User: The target is the S4 RNA-binding domain of Chlamydia muridarum tyrosine--tRNA ligase: KRWLDVVVQLGFCSSKGEARRLIQQRGLYVNQEPLIDEQSVLDGTYLCFDRYILLSQGKKKKQVIDLN

The starting antibody Fv is: VH: EVQLLESGGGLVQPGGSLRLSCAASGFDFDDYQLSWVRQAPGKGLEWVSSILDIGNLTYYADSVKGRFTISRDNSKNTLYLQMNSLRAEDTAVYYCARFPLWPGSDPDYIPVWGQGTTVTVSS VL: QAVLTQPASLSASPGASASLTCTLRSGISVGGKDIYWYQQKPGSPPQYLLRYYSDSDKQQGSGVPSRFSGSKDASANAGILLISGLQSEDEADYYCMIQRNGLRVFGGGTKLTVL

Where do they meet?

Advisor: All structures and outcomes here are computed, not measured. Numbering is sequential along each chain; HC and LC mark the antibody's heavy and light chains, and unprefixed residues are the target's.

The site is mostly loops. HC W102 and HC P103 lie against Y29, while HC CDR2 covers F49, Y52 and V64. HC aspartates pair with K59, K60 and K62, LC D34 and LC D57 with R26, and LC K33 with E33. Each candidate is compared with the parent sequence, the best design so far.

User: What does HC D31E/I54M/Y59Q do?

Advisor: Predicted affinity is about the same, so the parent sequence stays. HC E31 loses the salt bridges to K59 and K60, and HC M54 leaves K62, while HC Q59 still meets F49. New packing elsewhere, against F49 and Q32, may compensate.

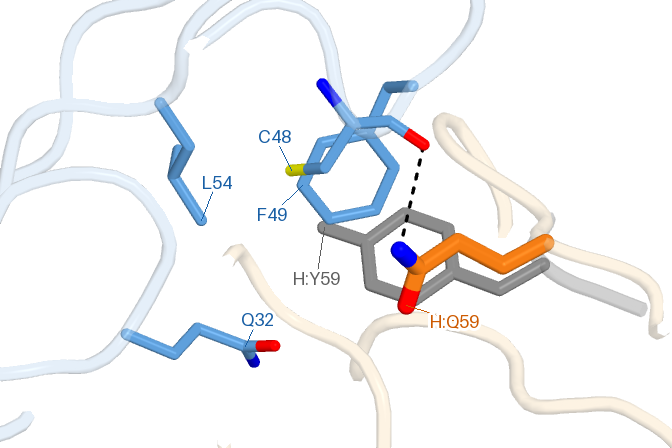
HC Y59Q near C48 and F49, with the old side chain gray, the new orange and target residues blue. Each close-up shows one of several predicted models, with close polar atoms joined by dashes; the description keeps to bonds found in a majority of the models.

User: And HC Q33T/W102F with LC Q99F?

Advisor: This is a poorer predicted binder. In the parent sequence, HC Q33 hydrogen-bonds to Q32 and HC W102 covers Y29, G58 and K59. Smaller replacements might fall short, but the candidate cannot be placed reliably.

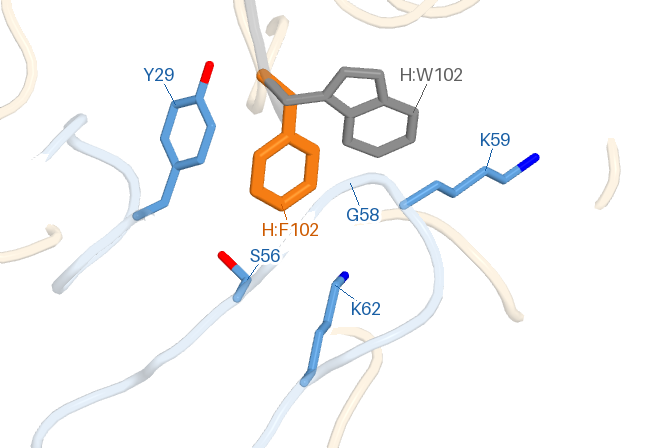
HC W102F beside Y29, G58 and K59.

User: What about HC Y59H/W102Y with LC G32H?

Advisor: It is expected to enhance affinity and becomes the parent sequence. HC H59 and HC Y102 preserve ring packing while adding hydrogen bonds to the backbones of C48 and G58, respectively. LC H32 rests on I36, which glycine only grazes, though LC R104 loses its bond to Q32. Any of the mutations could supply the gain.

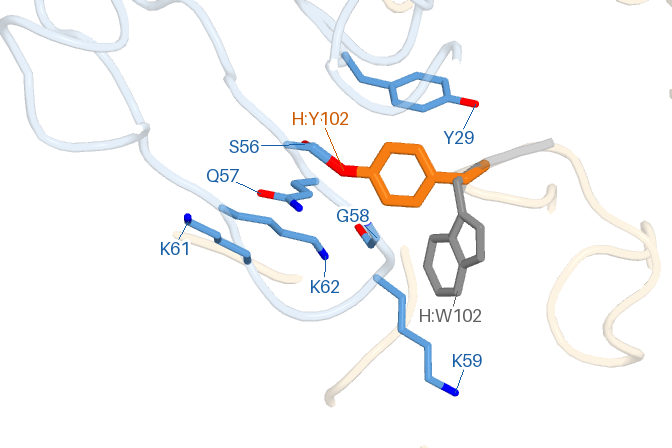
HC W102Y beside Y29, G58 and K59.

User: HC S105D with LC H32S/Y53F?

Advisor: The prediction is level, so nothing is kept. LC S32 largely releases I36, but LC F53 reaches it while still covering R26, perhaps an even trade. HC position 105 has no lasting contact either way.

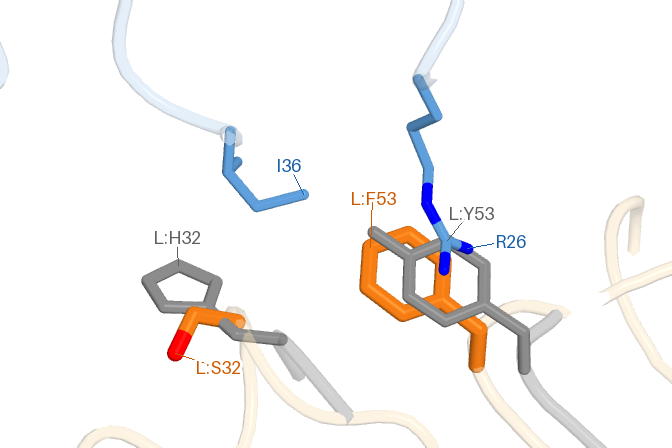
LC H32S/Y53F with R26 and I36.

User: HC Q33E with LC H32S?

Advisor: Expected affinity hardly moves, and the parent sequence stands. Glutamate hydrogen-bonds to Q32 as glutamine does. Packing on I36 fades, possibly offset by a new bond from LC Q99 to the N31 backbone.

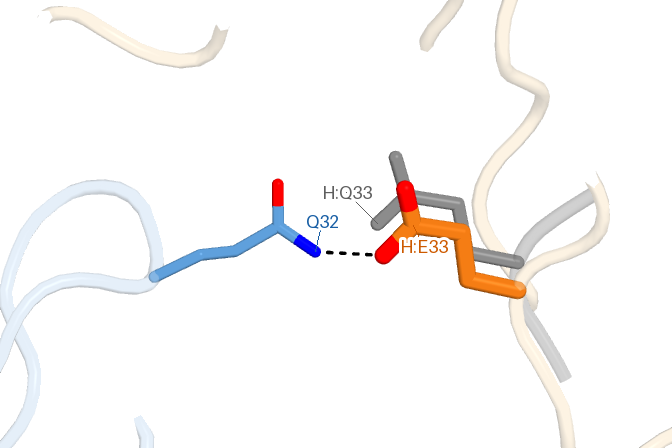
HC Q33E next to Q32.

User: How does HC Y102N/P103L with LC K33Q fare?

Advisor: It comes out far behind in the prediction. The mutations remove both rings lying on Y29 and the charge paired with E33. Either loss could matter, but there is no dependable structure to consult.

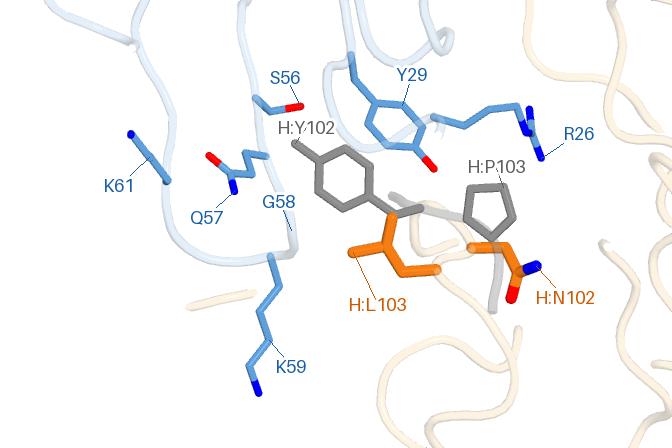
HC Y102N/P103L near Y29, G58 and K59.

User: HC L57S/H59W with LC R51Q/G102M?

Advisor: These are predicted to weaken binding, and the new contacts are uncertain. Serine probably cannot replace leucine against Y52 and V64, and added bulk may crowd C48 or N31. Any relief from removing the positive charge near R26 appears insufficient.

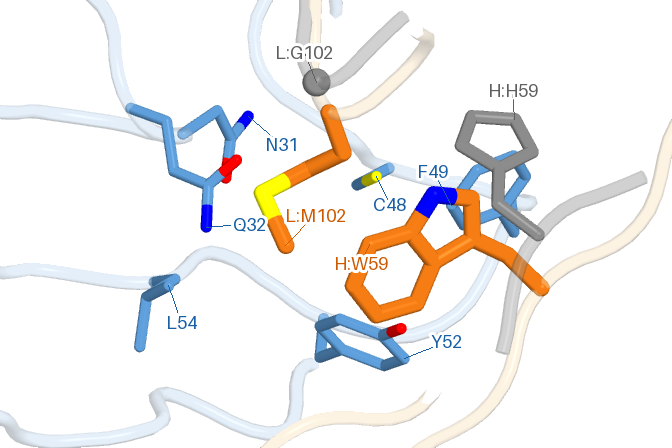
HC H59W and LC G102M near N31, C48 and F49.

User: HC D53I with LC R51N/Y53I/N101P?

Advisor: This is a much poorer predicted binder, with no trustworthy placement. It gives up the acid paired with K62 and the ring against R26. Proline may also disturb the backbone hydrogen bond between LC N101 and E33.

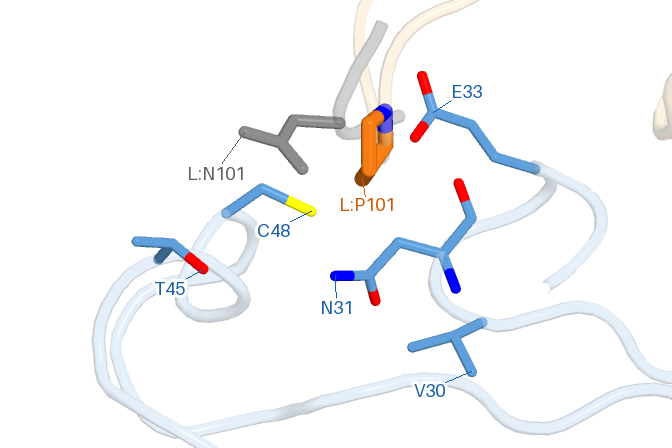
LC N101P overlaid on the parent sequence's pose, near E33, T45 and C48.

User: HC Y102F with LC D34A/Y53F?

Advisor: The set is expected to reduce affinity. HC F102 lacks a hydroxyl to offer the G58 backbone, and LC A34 cannot form a salt bridge with R26. These are chemical inferences, since the candidate's pose is unresolved.

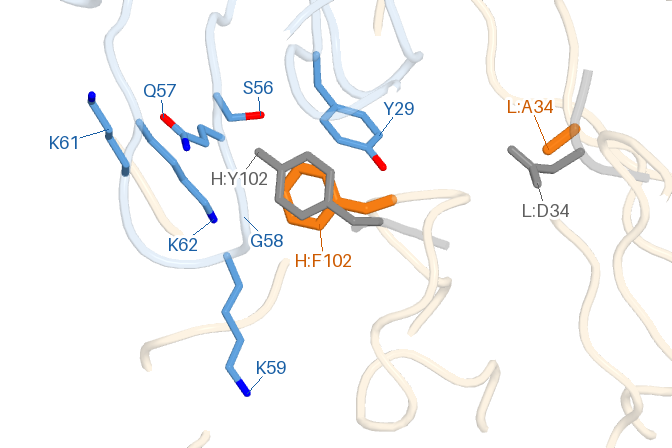
HC Y102F and LC D34A, with Y29, G58 and K59 drawn.

User: What happens with HC Q33E/I54V/S105D and LC N101H?

Advisor: This candidate comes out ahead in the prediction and is carried forward. HC V54 keeps K62 and trades V64 for L54. LC H101 leans on T45, replacing asparagine's hydrogen bonds to E33 and T45 and its contact with C48. HC E33 still bonds to Q32, HC D105 has no steady partner, and HC Y102 loses its G58 bond. Better packing may outweigh the lost bonds, though no mutation is isolated.

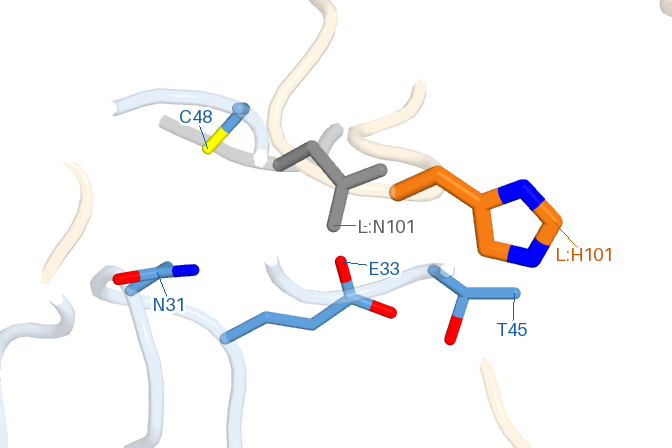
LC N101H among E33, T45 and C48.

User: HC L52D/L57Y/H59V with LC R100T?

Advisor: They are predicted to weaken binding sharply. The original HC residues all touch F49, so introducing a charge and reshaping its neighbors plausibly spoils a hydrophobic fit. The modelled complex is too uncertain to confirm this.

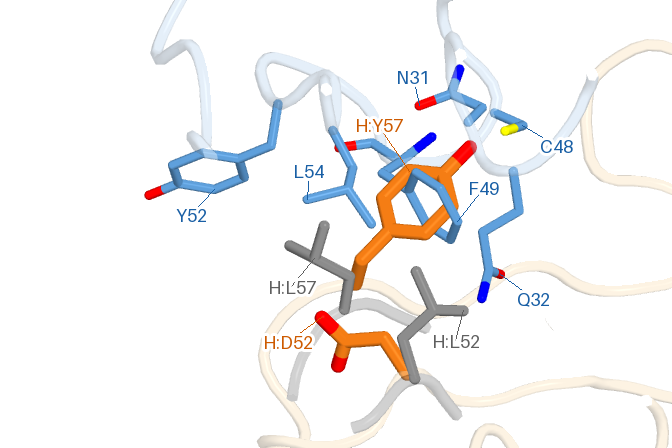
HC L52D/L57Y overlaid on the parent sequence's pose, near Q32, F49 and Y52.

User: HC E33L/T58M?

Advisor: That pair comes out behind in the prediction. Leucine touches Q32 but cannot hydrogen-bond to its amide, while methionine, like threonine, only brushes C48 and F49. The lost bond is a plausible cause, though the mutations are not separated.

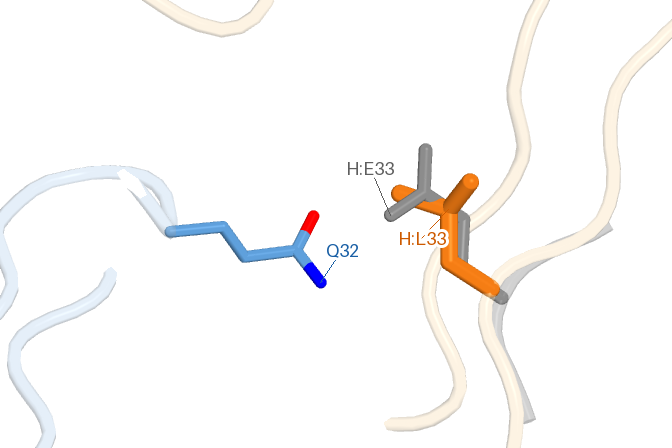
HC E33L next to Q32.

User: LC Q99H/H101T?

Advisor: The result is a poorer predicted binder. LC H99 loses glutamine's bond to the N31 backbone and most of its contact with E33. LC T101 exchanges T45 for C48 and a backbone bond to E33, and HC V54 slips off L54. The new contacts apparently do not repay the losses.

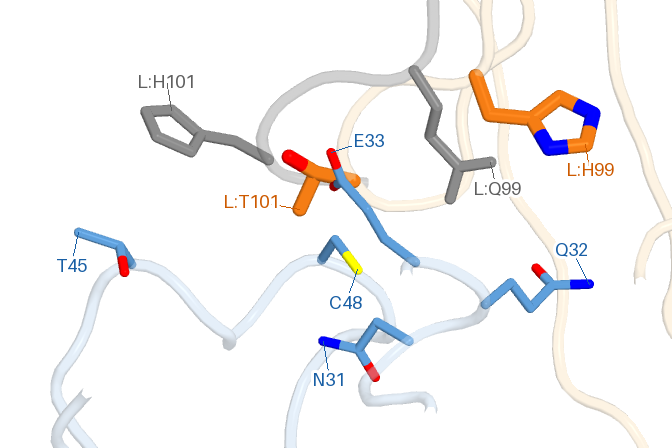
LC Q99H/H101T around N31, E33, T45 and C48.

User: HC L101T/P103V?

Advisor: This is predicted to strengthen binding and becomes the parent sequence. HC T101 settles against Q32, whereas leucine has no stable contact. HC V103 packs against Y29 and bonds to it through its backbone, where proline only skims it in the preceding design. Removing proline frees a backbone NH and may let the loop fit more closely, although threonine could also contribute.

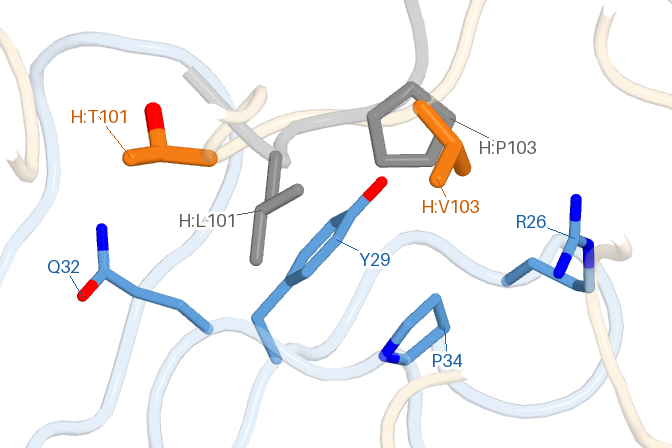
HC L101T/P103V beside Y29 and Q32.

User: HC D106G with LC R100Y?

Advisor: Together they are expected to reduce affinity greatly. Glycine removes a salt bridge to K59 and may loosen the loop: HC V103 stops packing against Y29, even as HC Y102 gains bonds to S56 and G58. LC position 100 stays marginal to E33.

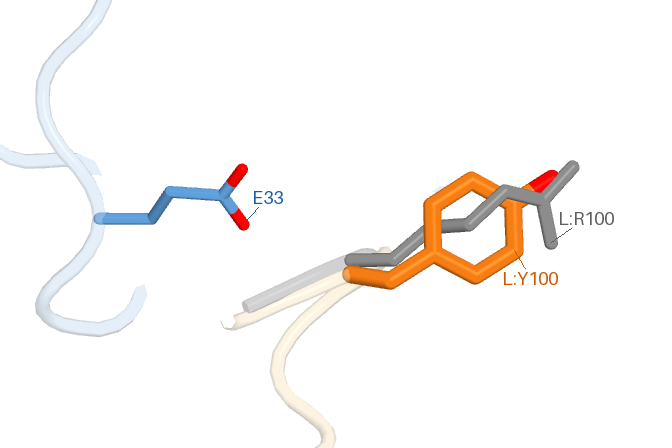
LC R100Y near E33.

User: HC L52Y/V103T with LC Y53E/G102R?

Advisor: In the prediction it falls far behind, without a reliable pose. Tyrosine may overfill leucine's space among Q32, F49 and L54, and arginine may crowd the loop at E33. The other mutations put more polar groups where valine meets Y29 and a ring meets R26.

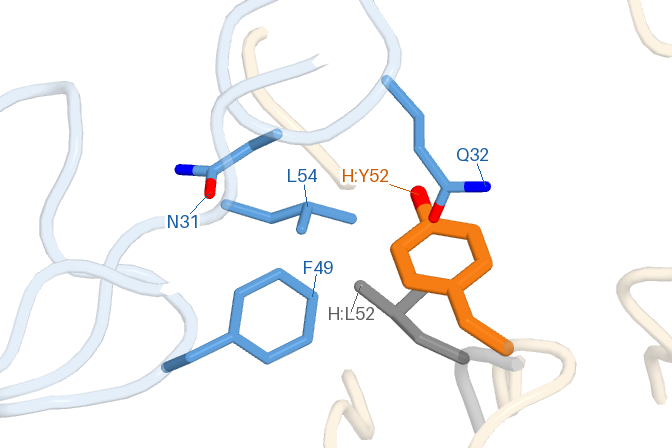
HC L52Y overlaid on the parent sequence's pose, near Q32, F49 and L54.

User: Which design is best overall?

Advisor: It carries HC Q33E/I54V/Y59H/L101T/W102Y/P103V/S105D and LC G32H/N101H: VH: EVQLLESGGGLVQPGGSLRLSCAASGFDFDDYELSWVRQAPGKGLEWVSSILDVGNLTHYADSVKGRFTISRDNSKNTLYLQMNSLRAEDTAVYYCARFPTYVGDDPDYIPVWGQGTTVTVSS VL: QAVLTQPASLSASPGASASLTCTLRSGISVGHKDIYWYQQKPGSPPQYLLRYYSDSDKQQGSGVPSRFSGSKDASANAGILLISGLQSEDEADYYCMIQRHGLRVFGGGTKLTVL

It is a far better predicted binder than the start, with moderate confidence in its modelled interface.

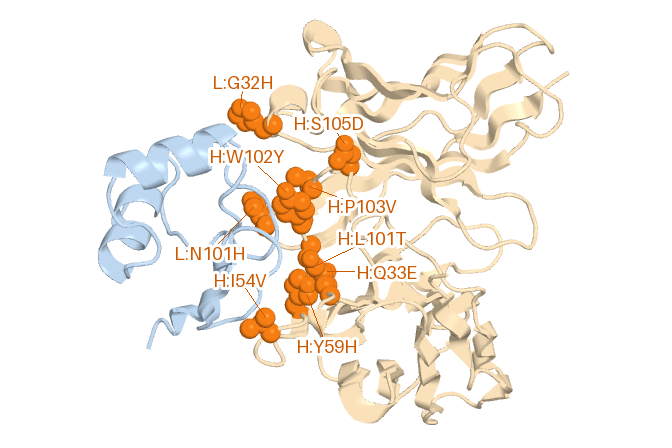
The whole complex, with the target pale blue, the binder pale orange and side chains that differ from the start as orange spheres.

User: What does this target want from a binder?

Advisor: The predictions favor aliphatic side chains at HC 52, 54 and 57 over F49, Y52 and L54, with HC H59 alongside. They favor HC Y102 and HC V103 against Y29, polar residues at HC 33, HC 101 and LC 99 around Q32, and LC H101 on T45. LC H32 covers I36 but appears replaceable.

Complementary charges surround this packing: HC D31 with K60, HC D53 with K62, HC D106 and HC D108 with K59, LC D34 and LC D57 with R26, and LC K33 with E33.

The predictions generally disfavor removing those pairs, though a candidate losing the HC D31 bridges holds level. They also disfavor charge or bulk at HC 52, phenylalanine or asparagine at HC 102, and large replacements for LC G102. Because every candidate combines mutations, these preferences for individual positions remain inferences.